An aspartate in a loop of the target, a bacterial NYN domain-containing protein, faces an arginine and a tyrosine of the nanobody (VHH) varied here. The rest of the site combines glutamine-rich helices, a few hydrophobic side chains and the target's C-terminal loop. Structures and outcomes alike are computed, not measured, with each mutation's effect inferred from how a predicted interface is rated.

Target sequence: MEKIAILVDVQNVYYTCREQYGRHFDYNQFWSQVTQNRTVVKANAYAIASKDPQQRQFHHILRGIGFEVMLKPFIQRSDGSAKGDWDVGIALDGYELAQEVDTVVLVSGDGDFEPLVTRIAQRFQVKVEVYGVPKLTAQHLIDVASQFHPIEHRLLL

Starting nanobody, numbered sequentially along the chain: EVQLVESGGGVVQPGGSLRLSCAASGFTLSDPVSYWYRQAAGIERELIARISPDGLTYYVDSVKGRFTISRDNSENTMYLQMNSLRAEDTGLYYCAKVLSEGERPFAMIWGQGTLVTVSS

Folding the sequences together gives this model.
């Protein structure tokens, strides 16, 4: 049975789905769809720690689905903006997991992941599937993916 | 406050049919995403069918063509028609709905489950 690793960039998915559609990603349907006839070696959802009880409940929902929720501290900058960026962590985990699986599934439209996708496909002959909001996914990331899955109405709440 | 109550479970022979119902009470929701899950003994609960606000349906491969999810918004009720039942369909069946509000995290509302046993 095909072995997979799943890496979800929670902030990217949240903001791109909200910006393009004003809706939320359906993690329940995603999980059911992506895991059919596959063995999940690892499924990580990369998120920002929050004191908000409703955000904690969302993280518990993700754990109940099957994700390990990876949390970084929320860092607010002096200009009032917020920082919470998982790109390096996702890339490191993706590179390590690519050695153990047949397919890496990345849920993010962030073009900064293109080098990860290219490198692991070449070095480990792993397939890389990318899920992203089409209009908000970097074309060069789409171009290097083994398969691109648009996040559209079927994967939205 | 929304509550979900499943009904229609029972004992049936292989090849038989059952129709499960999920009644929502305590609050009326306009077109939330709705699910059927099942849980076999010793296995984690799995999503088997979904219906979107737009009426789009989704099924896992193991039930596709045999199960049909539907809803009747005038009765605030969702259904799962299960045909050509197999022994591996035995388990607890839960309906679930997702609630979302502005930028707040999602909430999952679960029923208590109804037991389906397929045995000869």
């Amino acid at each position: 049975m095909e072995k997979i690793a799943i890496l979800v960039d929670v902030q990217n998915v949240y903001y791109t789905c909200r910006e393009q559609y004003g809706r939320h990603f359906d993690y329940n349907q995603f999980w059911s769809q992506v895991t059919q006839n596959r063995t999940v070696v690892k499924a990580n959802a990369y998120a920002i720690a929050s004191k908000d009880p409703q955000q904690r409940q969302f993280h518990h929902i993700l754990r109940g689905i099957g994700f390990e929720v990876m949390l970084k501290p929320f860092i607010q900058r002096s200009d009032g903006s917020a920082k919470g960026d998982w790109d390096v962590g996702i890339a490191l985990d993706g590179y390590e997991l690519a050695q153990e699986v047949d397919t890496v599934v990345l849920v993010s439209g962030d073009g900064d992941f293109e080098p990860l996708v290219t490198r692991i496909a070449q070095r480990f002959q792993v397939k890389v599937e990318v899920y992203g909001v089409p209009k908000l996914t970097a074309q060069h990331l789409i171009d290097v993916a083994s398969q691109f899955h648009p996040i559209e109405h079927r994967l939205l709440l | 406050e929304v509550q979900l109550v499943e009904s229609g479970g029972g004992v049936v022979q292989p090849g038989g049919s059952l129709r499960l119902s999920c009644a929502a009470s305590g609050f009326t929701l306009s077109d939330p995403v709705s699910y059927w899950y099942r849980q076999a003994a010793g296995i984690e609960r799995e999503l088997i069918a979904r219906i979107s606000p737009d009426g789009l349906t989704y099924y896992v491969d193991s039930v596709k063509g045999r199960f049909t999810i539907s809803r009747d918004n005038s009765e605030n009720t969702m259904y799962l028609q299960m045909n050509s039942l197999r022994a591996e369909d035995t388990g607890l069946y839960y309906c679930a709905k997702v609630l979302s509000e502005g930028e707040r995290p999602f909430a999952m509302i679960w029923g208590q489950g109804t037991l389906v046993t397929v045995s000869s």

That aspartate is target D26. In the starting design, the binder's CDR1, CDR2 and nearby framework cover it along with target N28, Q29, S32 and Q36. CDR3 reaches across to target R18, H24 and the helix carrying Q54, Q55, F58 and I61, while binder V33 and V98 rest against the target's terminal L157. Each step is made on the current lead and compared with it.

Step 1 combines R50Y in CDR2 with A107S in CDR3, and the predicted effect is strongly negative. In the starting design, binder R50 forms a salt bridge with target D26 and hydrogen bonds to target Q29 and the L156 backbone, whereas A107 only grazes target Q57 and I61. The variant cannot be placed with confidence. Losing the arginine is a plausible cause, though the two mutations are not separated.

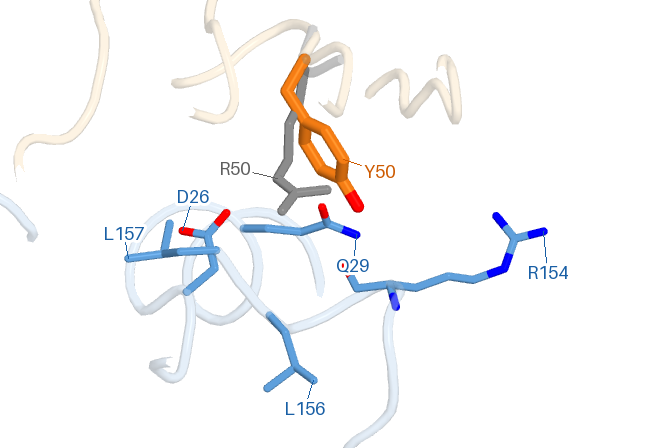
R50Y laid onto the earlier design's pose, with the old side chain in gray, the new one in orange and target residues including D26, Q29 and L156 in blue. Each close-up shows one of several predicted models, with close polar atoms joined by dashes; the text follows the consensus of the predictions, so the two can differ.

Step 2 makes R50S alone, and predicted affinity is lower. No reliable pose emerges, but serine is neutral and probably too short to span the target's D26, Q29 and L156 backbone as arginine does. The starting design remains the current lead.

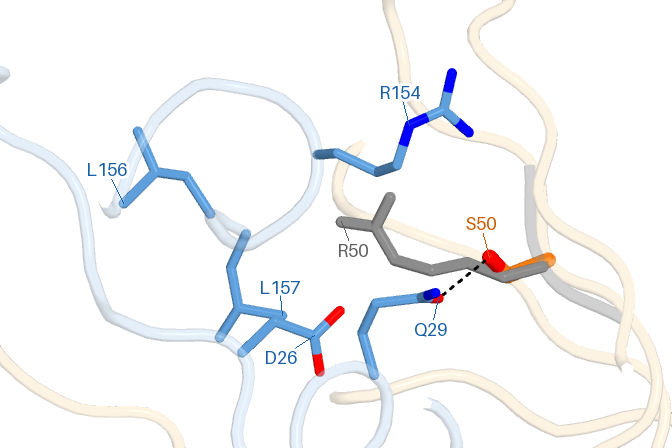
R50S beside target D26, Q29, R154, L156 and L157.

In step 3, Y58D in CDR2 has a positive predicted effect. The tyrosine lies against target Q29 and S32 and hydrogen bonds to S32 and Q36. The aspartate keeps the Q29 contact and forms a salt bridge with target R154, which also gains a hydrogen bond to the backbone of binder T57. Engaging this arginine appears to be worth more than the tyrosine's neutral hydrogen bonds. Y58D is carried forward in the current lead.

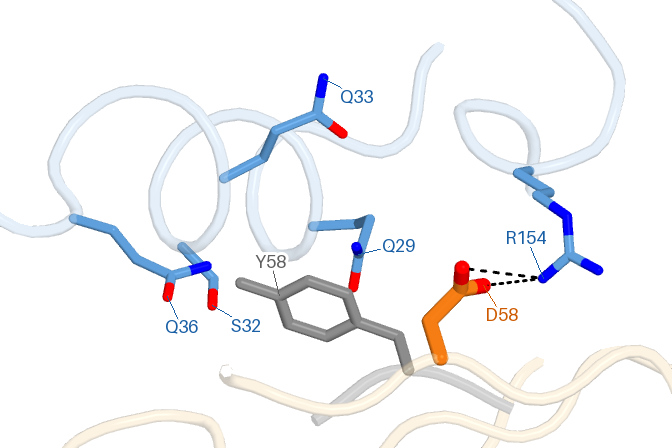
Y58D among target Q29, S32, Q36 and R154.

Step 4 introduces Y35F in CDR1, for which predicted affinity is far lower. Binder Y35 sits against target D26 and N28 and hydrogen bonds to both. Phenylalanine retains the ring and lacks only the hydroxyl, yet the variant has no dependable pose. This suggests that the hydroxyl's bonds help position the nanobody, and Y35 stays.

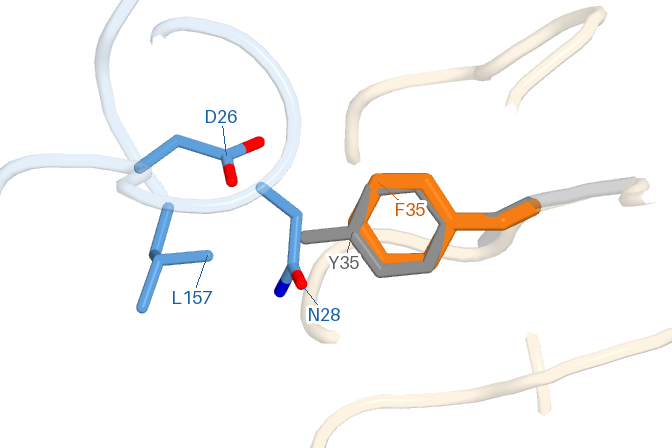
Y35F laid onto the earlier pose, with target D26, N28 and L157.

Y35K and the CDR3 mutation F106S make up step 5, with a strongly negative predicted effect. Lysine could in principle pair with target D26, but it cannot reproduce the tyrosine's rigid ring and hydroxyl. Serine removes most of binder F106, which in the current lead leans on target Q54. The variant's placement is uncertain, and neither mutation can be blamed alone.

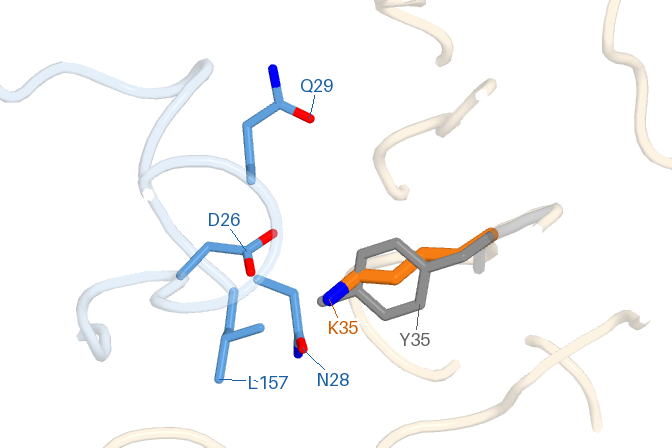
Y35K overlaid on the earlier pose, near target D26, N28 and Q29.

Step 6 pairs L56Y in CDR2 with R104H in CDR3, and predicted affinity comes out lower. Binder L56 only brushes target H153 and R154, while the tyrosine settles against H153. At binder position 104, histidine keeps the contacts with target Y14 and Q55 that arginine makes in the current lead, including the Q55 hydrogen bond, and adds target F58. However, binder T57 loses its backbone bond to target R154, which may outweigh the extra packing. Neither mutation is kept.

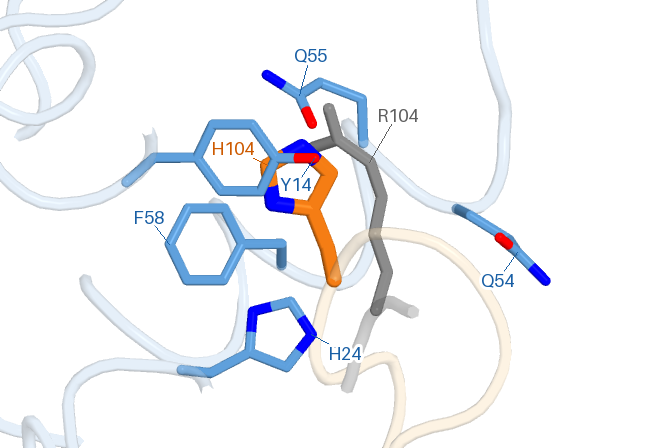
R104H with target Y14, Q54, Q55 and F58.

With F106T in step 7, predicted affinity is essentially unchanged. Threonine touches target Q54 just as phenylalanine does, so a large aromatic ring seems unnecessary beside this polar helix residue. The current lead retains F106.

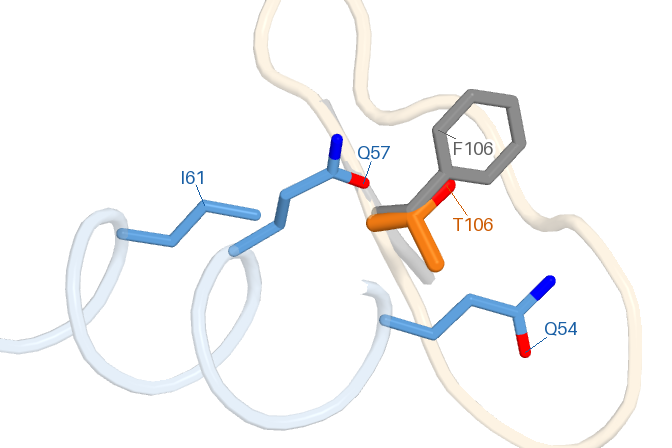
F106T facing target Q54, Q57 and I61.

Step 8 brings in two isoleucines, L56I and F106I, and the predicted effect is strongly negative. Binder I56 makes fuller contact with target H153 than the leucine does, and I106 takes over the phenylalanine's contact with target Q54. These contacts do not account for the loss, and the pair is dropped.

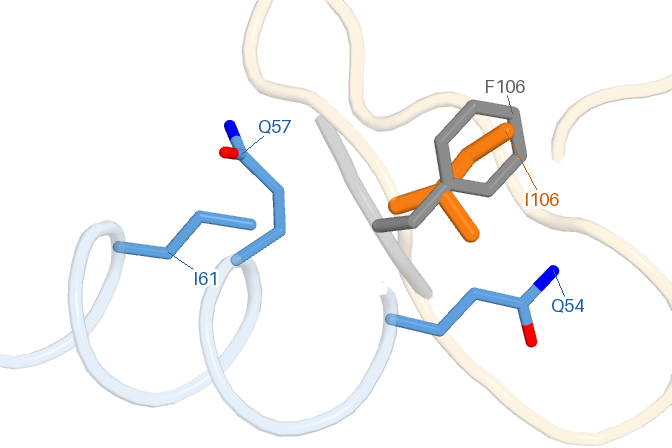
F106I in the double mutant, next to target Q54, Q57 and I61.

Step 9 takes F106I by itself, and predicted affinity is again far lower, so this mutation suffices for a loss like that in step 8. The isoleucine still meets target Q54. Nearby, binder R104 leaves target Y14 and forms a salt bridge with target D52, while binder E103 gains packing against target R18. A rearranged CDR3 may be responsible. Branching at the beta carbon cannot be the whole explanation, because threonine shares it and is tolerated.

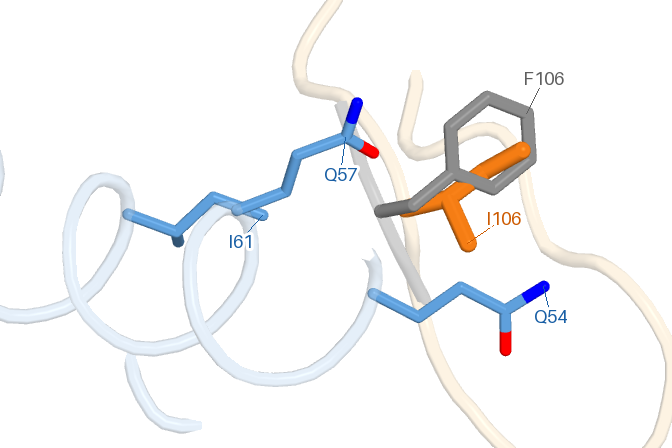
F106I alone, with target Q54, Q57 and I61.

For Y35V with L56K, step 10, the predicted effect is strongly negative. Valine cannot supply the tyrosine's hydrogen bonds to target D26 and N28, and lysine brings a positive charge near target H153 and R154. Either could contribute, and the modelled complex is too uncertain to inspect, but the result agrees with the other replacements of binder Y35.

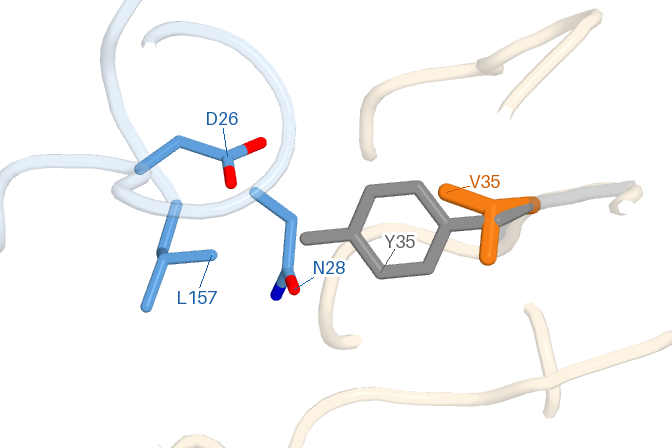
Y35V placed on the earlier pose, alongside target D26, N28 and L157.

Step 11 changes two CDR2 charges through R50D and D58Q, giving far lower predicted affinity. In the current lead, binder R50 pairs with target D26 and bonds to the backbone of target R154 and L156, while binder D58 pairs with the R154 side chain. The mutations remove both charge pairs and would put one carboxylate near another at target D26. Repulsion is a reasonable inference, although there is no trustworthy pose to show it.

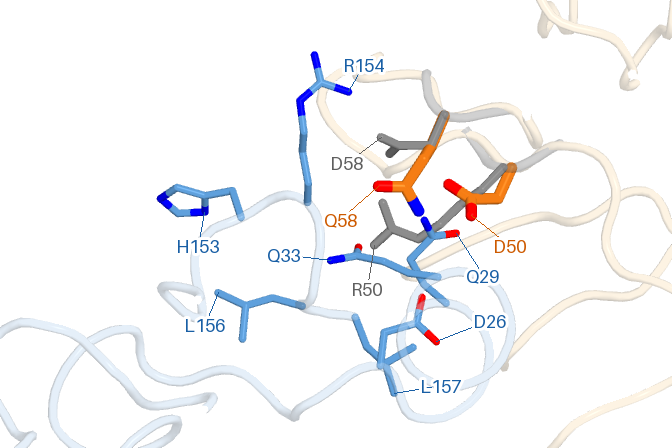
R50D and D58Q laid onto the earlier pose, with target D26, Q29, R154 and L156.

In step 12, the CDR3 mutation M108S has a negative predicted effect. Methionine reaches both target N28 and I61, whereas serine makes only glancing contact with I61. Binder F106 also loses its contact with target Q54. The long, flexible side chain probably fills space that serine leaves empty, and M108 is retained.

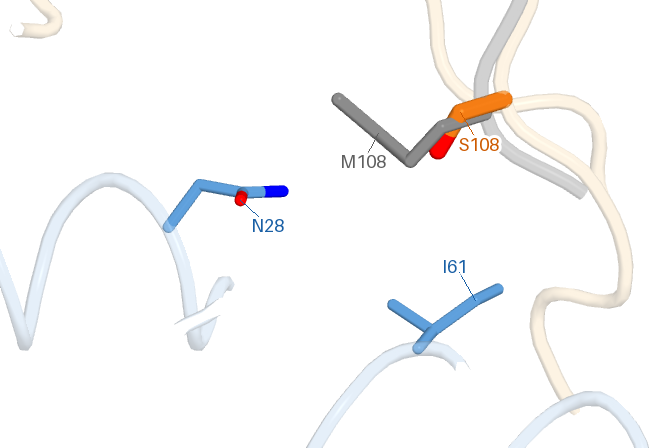
M108S near target N28 and I61.

Step 13 trims CDR1 with V33A, and the predicted effect is about neutral. Alanine still touches target L157. Binder Y35 loses its hydrogen bond to target N28, but binder P53 now meets L157, binder D54 forms a salt bridge with target R23, and binder E101 hydrogen bonds to target Q54. These shifts may offset one another. The current lead keeps V33.

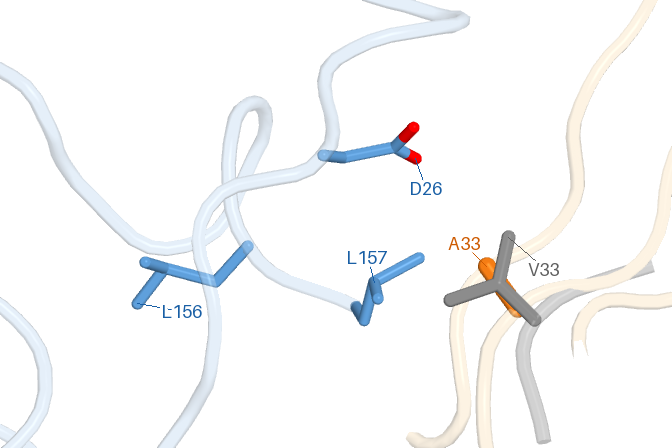
V33A with target D26, L156 and L157.

R50H and R104Y come together in step 14, where predicted affinity is far lower. Histidine is shorter than arginine and mostly uncharged, making it a poor substitute in the salt bridge to target D26. The tyrosine replaces an arginine that contacts target Y14 and Q55, but without a credible pose its own contribution is unknown. The loss is consistent with the other variants lacking binder R50.

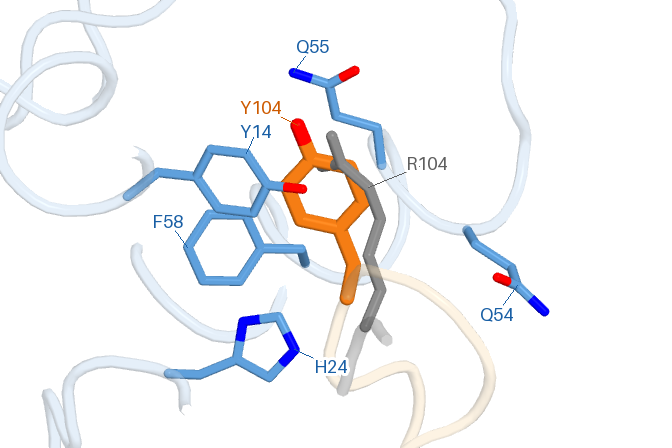
R104Y amid target Y14, H24, Q54, Q55 and F58.

Step 15 makes R104W alone, and the predicted effect is strongly positive. Tryptophan gives up the arginine's hydrogen bond to target Q55, keeps the packing against Y14 and Q55, and extends it to target Q54 and F58. The broad indole ring likely suits a patch bordered by two aromatic residues better than a flexible, charged side chain does. R104W joins Y58D in the current lead.

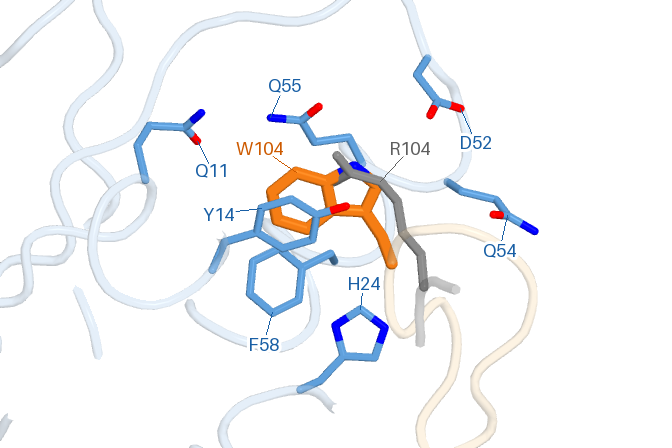
R104W amid target Y14, H24, Q54, Q55 and F58.

After M108D in step 16, predicted affinity is far lower. The methionine lies against target N28 in the current lead, while aspartate scarcely reaches target I61, and binder V98 loses contact with target L157. As with serine, shortening the side chain removes packing. Placing a charge beside a hydrophobic residue may add a further cost, and the mutation is not kept.

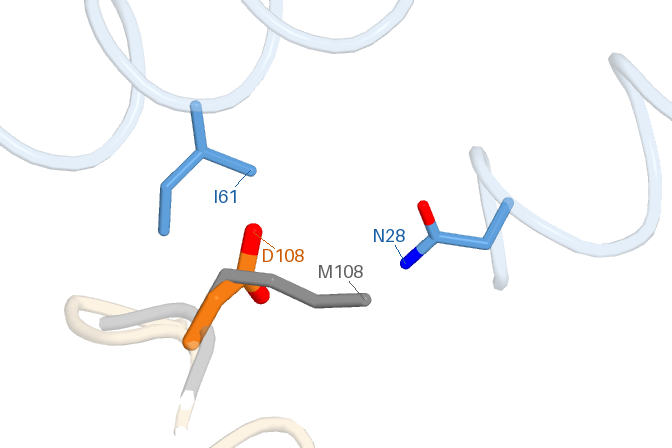
M108D near target N28 and I61.

Step 17 combines S100I and F106T in CDR3, and predicted affinity is higher. Binder S100 hardly touches target H24, whereas isoleucine fits against both H24 and L157. Threonine at binder position 106 keeps target Q54 and adds Q57. The neutral result for F106T in step 7 points toward the new hydrophobic packing as the cause, but that comparison predates R104W and S100I is never tested alone. Both mutations enter the current lead.

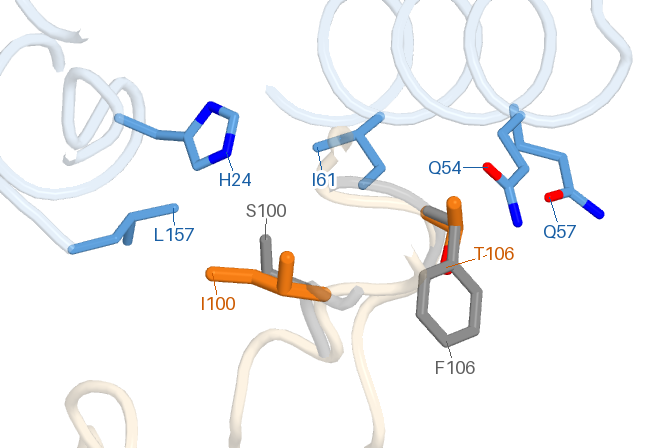
S100I and F106T with target H24, Q54, Q57, I61 and L157.

The best design of the series carries Y58D, S100I, R104W and F106T. Its interface is modelled with confidence, and its predicted affinity is far higher than that of the starting design.

Final sequence: EVQLVESGGGVVQPGGSLRLSCAASGFTLSDPVSYWYRQAAGIERELIARISPDGLTDYVDSVKGRFTISRDNSENTMYLQMNSLRAEDTGLYYCAKVLIEGEWPTAMIWGQGTLVTVSS

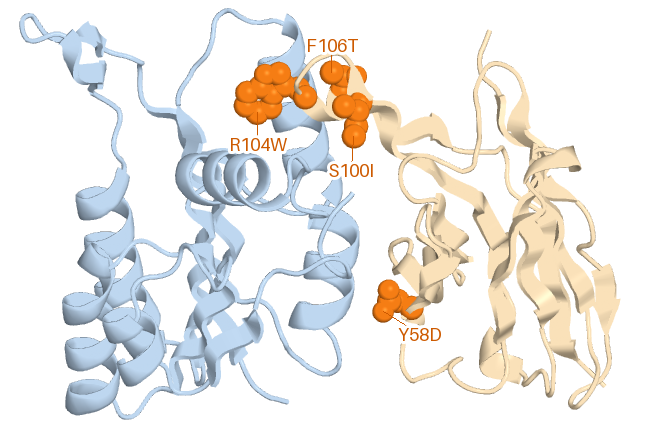
The whole final complex, with the target in pale blue, the binder in pale orange and the side chains that differ from the start as orange spheres.

Against this target, the predictions favor a precise polar core. Binder R50 supplies a long, positive side chain for target D26 and the backbone of the C-terminal loop, and binder Y35 supplies a ring with a hydroxyl for target D26 and N28. Next to them, an aspartate at binder position 58 complements target R154. Framework residues of the binder, including Y37, L47 and V60, contact the target's N28 to Q36 stretch but are not varied here.

In CDR3, the predictions favor packing: tryptophan at 104 against target Y14 and F58, methionine at 108 beside target N28, and isoleucine at 100 against target H24 and L157, in combination with threonine at 106. Binder position 33 accepts either valine or alanine against target L157. The changes predicted to be worth avoiding in the binder are replacing R50 or Y35, even with phenylalanine for the tyrosine, putting a short polar or acidic residue at 108, and using isoleucine at 106. Position 56 changes only alongside other mutations, so its own preference remains open.